Designing a minibinder against the bacterial ferric uptake regulation protein

This site on the ferric uptake regulation protein poses a mixed chemical problem. Its helices present positively charged arginines alongside a tyrosine and an isoleucine, while a nearby loop offers glycine, aspartate, serine and proline. A 94-residue minibinder must meet these charged, polar and nonpolar groups with the side chains of its β-strands.

Target sequence: MKRLTRQRTEILRVIDEAQRPLSPQEILEAGRAAIPSLSIATIYRNLRDLQQDGMIQAVALPGDSPRYESRHAHAHHHHHFQCSKCQRVFDIHGCPGSLEGMEVPEGFMVEHHEVTLYGVCAECTRKVSGA

Starting binder sequence: GYEVDIEVDKEGNVYIDIYDKDTDDEASAYLSADGKELYIDLGDDDYVYLAQEDNGEYMESNLPPEEYEEAIDAVVSIARRVKASLGLPFSFKR

All structures and changes in binding described here are predicted, not measured. Each step alters the parent, meaning the best binder design so far.

1. Problem: Where does Glu53Leu + Asn62Thr land relative to the starting design? Solution: Above it in predicted binding, and it becomes the parent. On strand 5, Glu53 rests against target Gly63, which Leu53 only grazes. Loop position 62 makes no lasting contact in either form, while binder Tyr47 gains packing against target Gln25. That packing may help, but neither substitution can be credited alone.

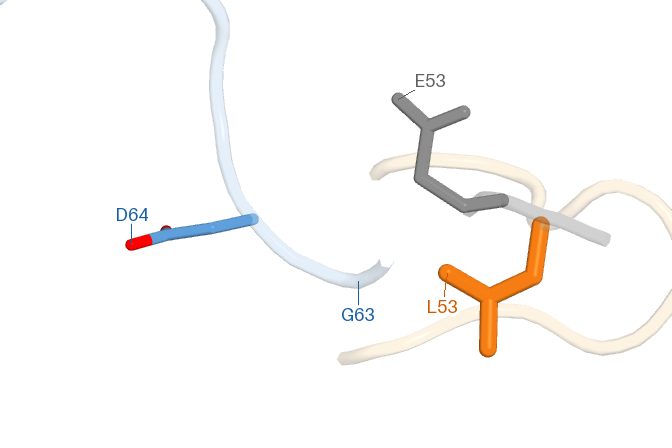
Glu53Leu near target Gly63 and Asp64, with the old side chain in gray, the new one in orange and target residues in blue. Here and below, any dashes link polar atoms that lie close in one sampled model; the text counts only contacts that most of the models share.

2. Problem: Could Glu7Tyr weaken the interaction with the target? Solution: Yes, it is predicted to weaken it, so the parent stays. On strand 1, Glu7 forms a salt bridge with target Arg45, whereas tyrosine only lies against it. Binder Asp9 and Asp17 also lose their bridges to target Arg48 and Arg45, respectively. A new bridge from binder Glu11 to Arg48 and packing of binder Leu53 against target Asp64 apparently fail to compensate.

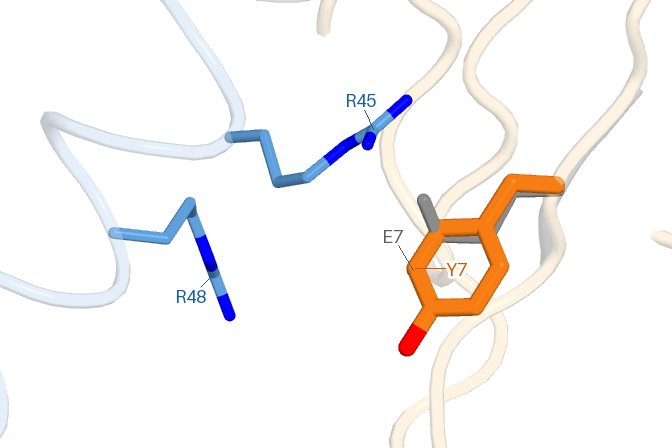
Glu7Tyr beside target Arg45 and Arg48.

3. Problem: Could Tyr39Lys boost the binder's affinity? Solution: No, computed binding falls sharply, and Tyr39 is kept. This strand 4 ring sits against target Gln25, Ile40 and Tyr44. With lysine, the binder docks differently, and the new positive charge lies near target Arg6. Loss of a broad packing surface and repulsion between like charges may both contribute.

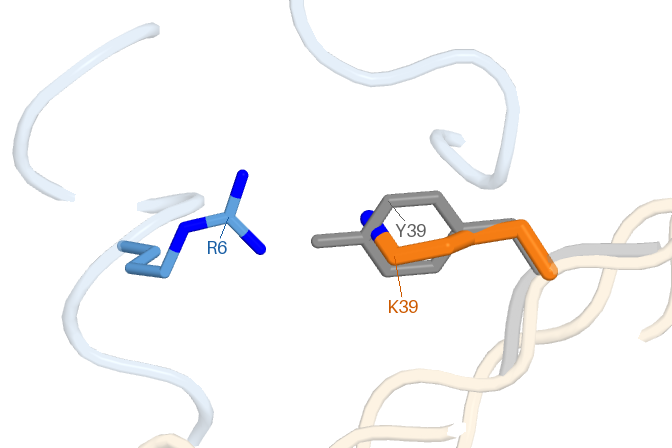
Tyr39Lys near target Arg6, with the old binder laid onto the new pose.

4. Problem: Would the Glu7Lys variant outcompete the parent for the target? Solution: No, it is expected to lose by a wide margin and is dropped. The parent's Glu7 pairs with target Arg45, but the variant cannot be placed reliably on the target. Reversing the charge probably turns attraction into repulsion, which would explain why lysine fares worse than neutral tyrosine.

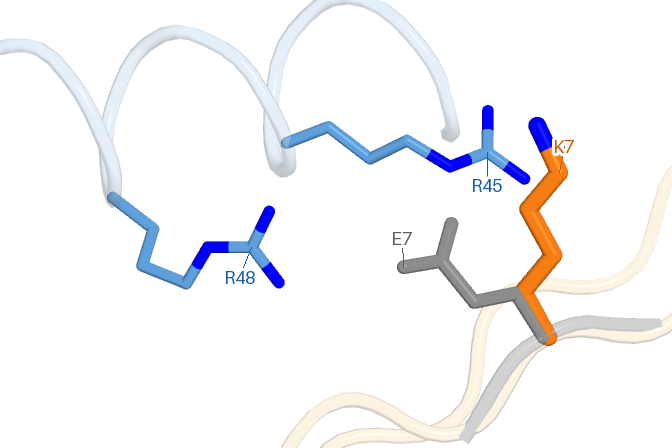
Glu7Lys near target Arg45 and Arg48, with the variant laid onto the parent's pose.

5. Problem: Where does Glu11Tyr land relative to the parent? Solution: On par in predicted binding, and the parent is unchanged. Glu11, in a binder loop, just brushes target Gln52. Tyrosine lies against target Arg48 and Gln52 and hydrogen-bonds to the latter, while binder Leu53 gains contact with target Asp64. The added contacts bring no clear benefit, so a fuller interface need not be a better one.

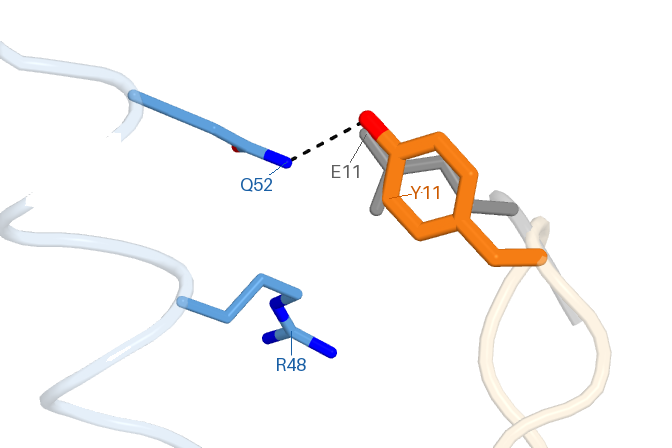
Glu11Tyr beside target Arg48 and Gln52.

6. Problem: Could Asp17Asn weaken the interaction? Solution: Yes, modelled binding is weaker, so Asp17 stays. On strand 2, aspartate hydrogen-bonds to target Ser39 and forms a salt bridge with target Arg45. Asparagine, similar in size but neutral, keeps the hydrogen bond and loses the bridge. This close comparison suggests that the negative charge itself is useful here.

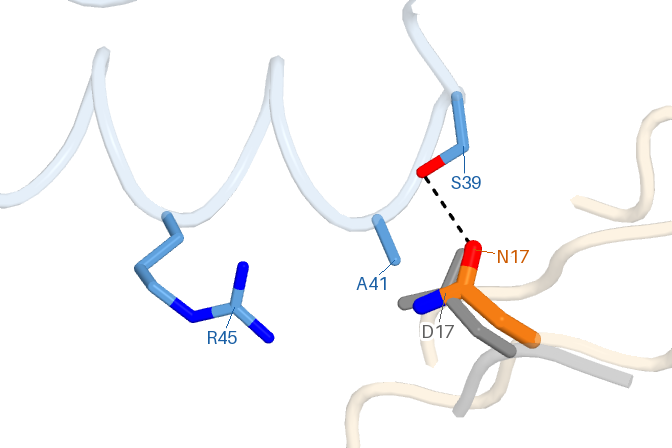
Asp17Asn with target Ser39, Ala41 and Arg45.

7. Problem: Could Tyr15Ile boost affinity for the target? Solution: No, it is predicted to reduce binding greatly and is discarded. Tyr15 on strand 2 lies against target Tyr44 and Arg45, and with isoleucine no dependable binding arrangement emerges. Although hydrophobic, the shorter, branched side chain probably cannot replace a flat ring against an aromatic residue and an arginine.

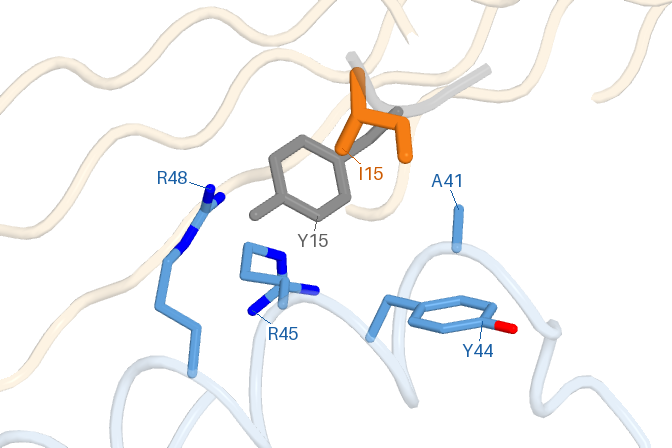
Tyr15Ile with target Ala41, Tyr44, Arg45 and Arg48.

8. Problem: Would the Tyr30Ala variant outcompete the parent? Solution: No, it is expected to fall far behind, and Tyr30 remains. This strand 3 residue leans on target Tyr44. Cutting it back to a methyl group leaves the binder's placement uncertain, which suggests that the ring supplies packing the interface depends on.

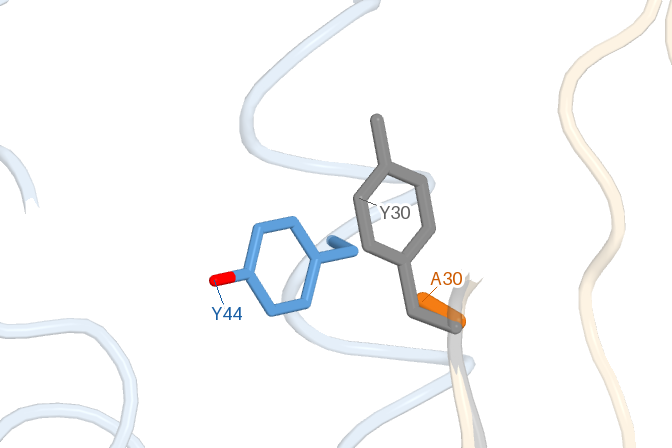
Tyr30Ala beside target Tyr44.

9. Problem: Where does Glu7Asp land relative to the parent? Solution: About level in computed binding, so Glu7 is retained. The shorter acid still bridges to target Arg45, although binder Asp17 loses its own bridge there and binder Asp9 loses packing against target Arg48. Set beside tyrosine and lysine, this suggests that charge matters more than length at position 7. It also hints that Asp17's value goes beyond one particular bridge.

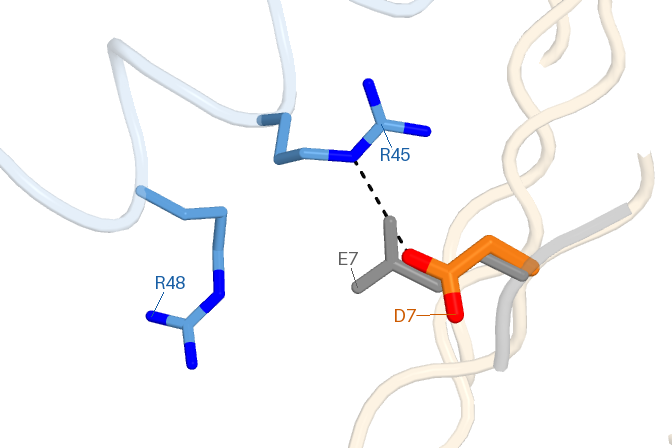
Glu7Asp beside target Arg45 and Arg48.

10. Problem: Could Asp9Glu weaken the interaction? Solution: Yes, the prediction is weaker binding, and Asp9 stays. Either acid on strand 1 rests against target Arg48 and forms a salt bridge with it, and the variant adds contact between binder Leu53 and target Asp64. These contacts do not explain the decline. An exchange of acids tolerated at one position can be costly at another.

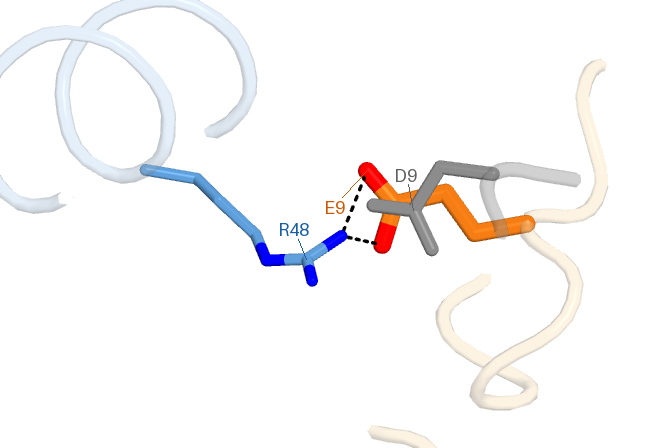
Asp9Glu beside target Arg48.

11. Problem: Could Asp41Tyr + Tyr47Leu boost affinity? Solution: No, modelled binding drops steeply, and neither is carried forward. In the parent, Asp41 on strand 4 bridges to target Arg32 and touches target Ile40, while Tyr47 on strand 5 meets target Gln25. The variant has no trustworthy placement. The lost charge, the added bulk at 41 or the missing ring at 47 could each be responsible.

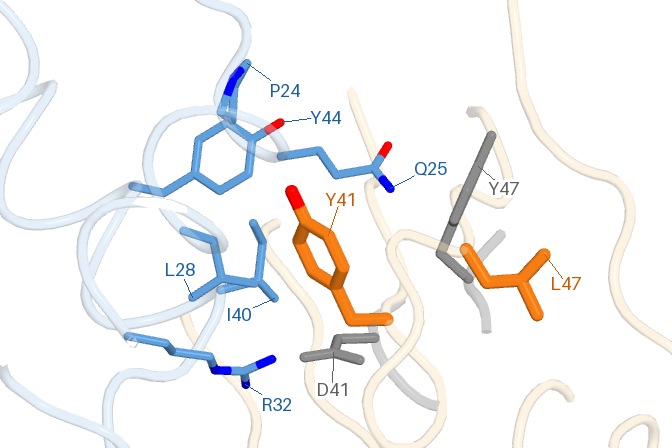
Asp41Tyr + Tyr47Leu laid onto the parent's pose, near target residues including Gln25, Arg32 and Ile40.

12. Problem: Would the Tyr15Phe variant outcompete the parent? Solution: Plausibly not; they are predicted to be evenly matched, and Tyr15 is kept. Phenylalanine preserves the packing against target Tyr44 and Arg45 and also reaches target Ala41. Given the result with isoleucine, the aromatic ring appears to be the important feature, while the hydroxyl seems dispensable.

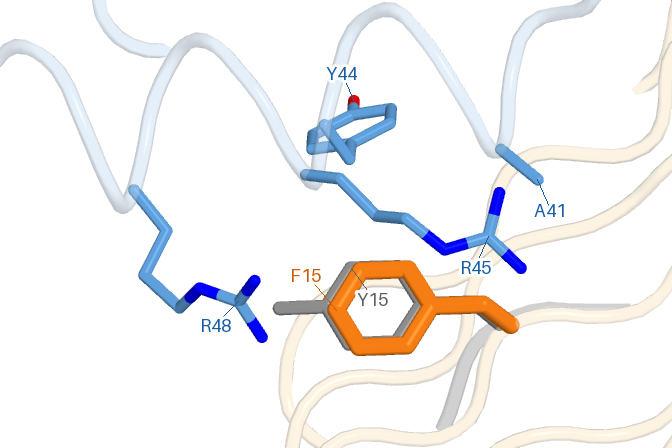
Tyr15Phe with target Ala41, Tyr44, Arg45 and Arg48.

13. Problem: Where does Tyr58Leu land relative to the parent? Solution: Above it in predicted binding, making this the new parent. Tyr58 on strand 6 has no persistent target contact, and leucine only skims target Asp64 and Ser65. Binder Leu53 gains packing against Asp64, but it also does so in steps that bring no improvement. The smaller residue may help the sheet settle against the target loop, though the contacts leave the cause open.

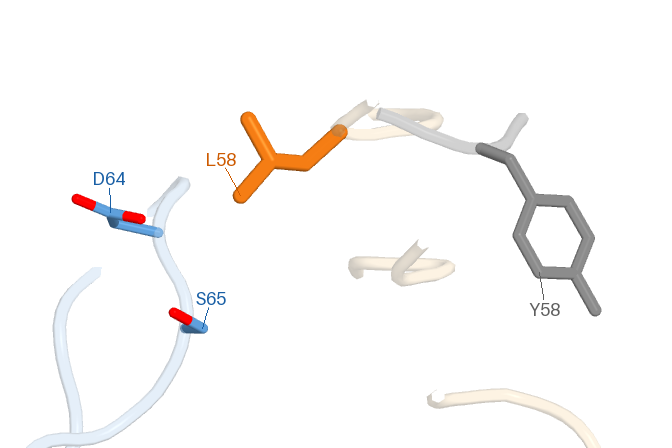
Tyr58Leu near target Asp64 and Ser65, with the old binder laid onto the new pose.

14. Problem: Could Leu42Phe + Leu53Glu weaken the interaction? Solution: Yes, weaker binding is expected, so both leucines stay. Position 42 on strand 4 has no sustained target contact before or after. Glu53 keeps leucine's contact with target Gly63 but loses that with target Asp64, while binder Tyr15 gains packing against target Arg48. An acid near Asp64 may be repelled, or phenylalanine may disturb the binder's fold; this step cannot separate the two.

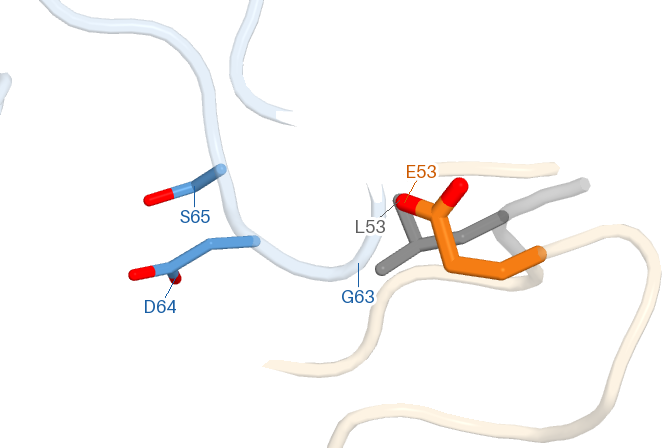
Leu53Glu with target Gly63, Asp64 and Ser65.

15. Problem: Could Glu37Lys boost affinity? Solution: No, predicted binding is much poorer, and Glu37 remains. This strand 4 glutamate lies against target Tyr44 and hydrogen-bonds to it. Lysine gives up those interactions for a glancing contact with target Pro66, and binder Tyr47 loses its packing against target Gln25. Lysine's side chain cannot accept a hydrogen bond, and its charge probably suits this arginine-rich surface poorly.

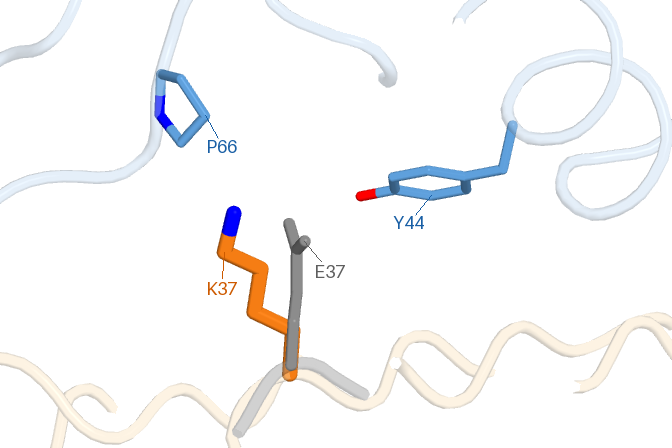
Glu37Lys with target Tyr44 and Pro66.

16. Problem: Would the Ser28Thr variant outcompete the parent? Solution: No, it is predicted to lose heavily and is set aside. Ser28 on strand 3 sits against target Ser39 and hydrogen-bonds to the backbone of target Ile40. Threonine also carries a hydroxyl, yet yields no convincing bound arrangement. There may be no room for its extra methyl group so near the target backbone.

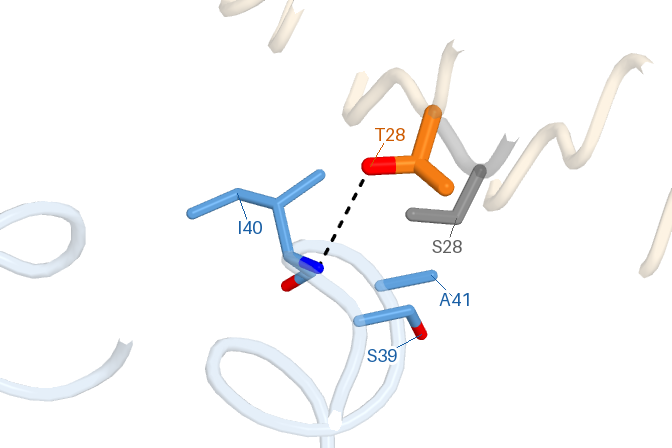
Ser28Thr with target Ser39, Ile40 and Ala41.

17. Problem: Where does Ala51Phe land relative to the parent? Solution: Above it in computed binding, and the substitution is kept. Ala51 on strand 5 makes no regular contact with the target, whereas phenylalanine lies across target Asp64, Ser65 and Pro66. Binder Tyr49 also gains a hydrogen bond to Ser65. The ring plausibly fills unused space against the loop, where proline offers a good partner for an aromatic face.

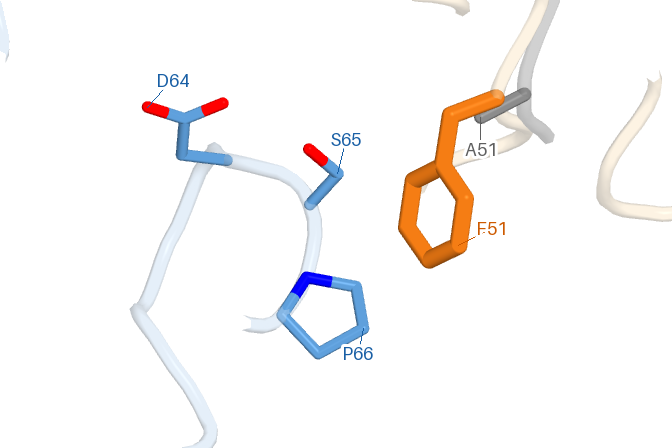
Ala51Phe with target Asp64, Ser65 and Pro66.

The best design overall carries Ala51Phe + Glu53Leu + Tyr58Leu + Asn62Thr. It is predicted to bind far better than the start, and its interface is modelled with confidence.

Final binder sequence: GYEVDIEVDKEGNVYIDIYDKDTDDEASAYLSADGKELYIDLGDDDYVYLFQLDNGELMESTLPPEEYEEAIDAVVSIARRVKASLGLPFSFKR

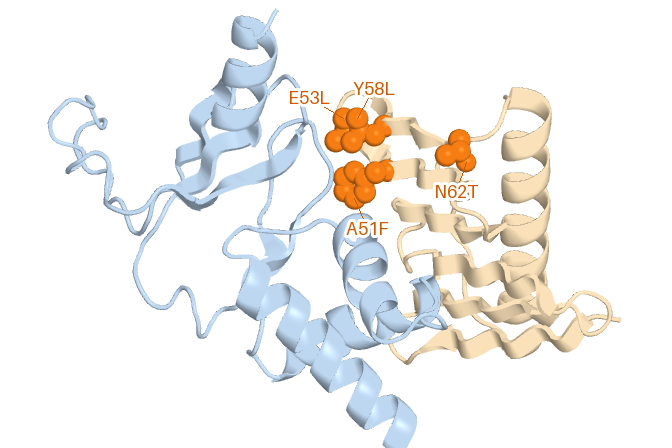
The whole final complex, with the target in pale blue, the binder in pale orange and side chains that differ from the start as orange spheres.

What does this target want from a binder? The predictions favor acids facing its arginines: glutamate or aspartate at binder position 7, aspartate rather than glutamate at 9, and aspartate rather than asparagine at 17, all addressing target Arg45 or Arg48. Binder Asp41 pairs with target Arg32, although its contribution is never tested alone.

Around target Ile40 and Tyr44, they favor aromatic packing, with tyrosine or phenylalanine at binder position 15 and tyrosines at 30 and 39. Binder Glu37 hydrogen-bonds to Tyr44, and the small Ser28 to the backbone of Ile40. Toward the target loop from Gly63 to Pro66, they favor nonpolar binder residues: phenylalanine at 51, leucine at 58 and, less certainly, leucine at 53.

The predictions argue most strongly against lysine at binder positions 7, 37 or 39, removal of the rings at 15 or 30, threonine at 28, and the pair Asp41Tyr + Tyr47Leu. Overall, they favor preserving the acidic and aromatic surface that meets the target's helices while improving the fit against its loop.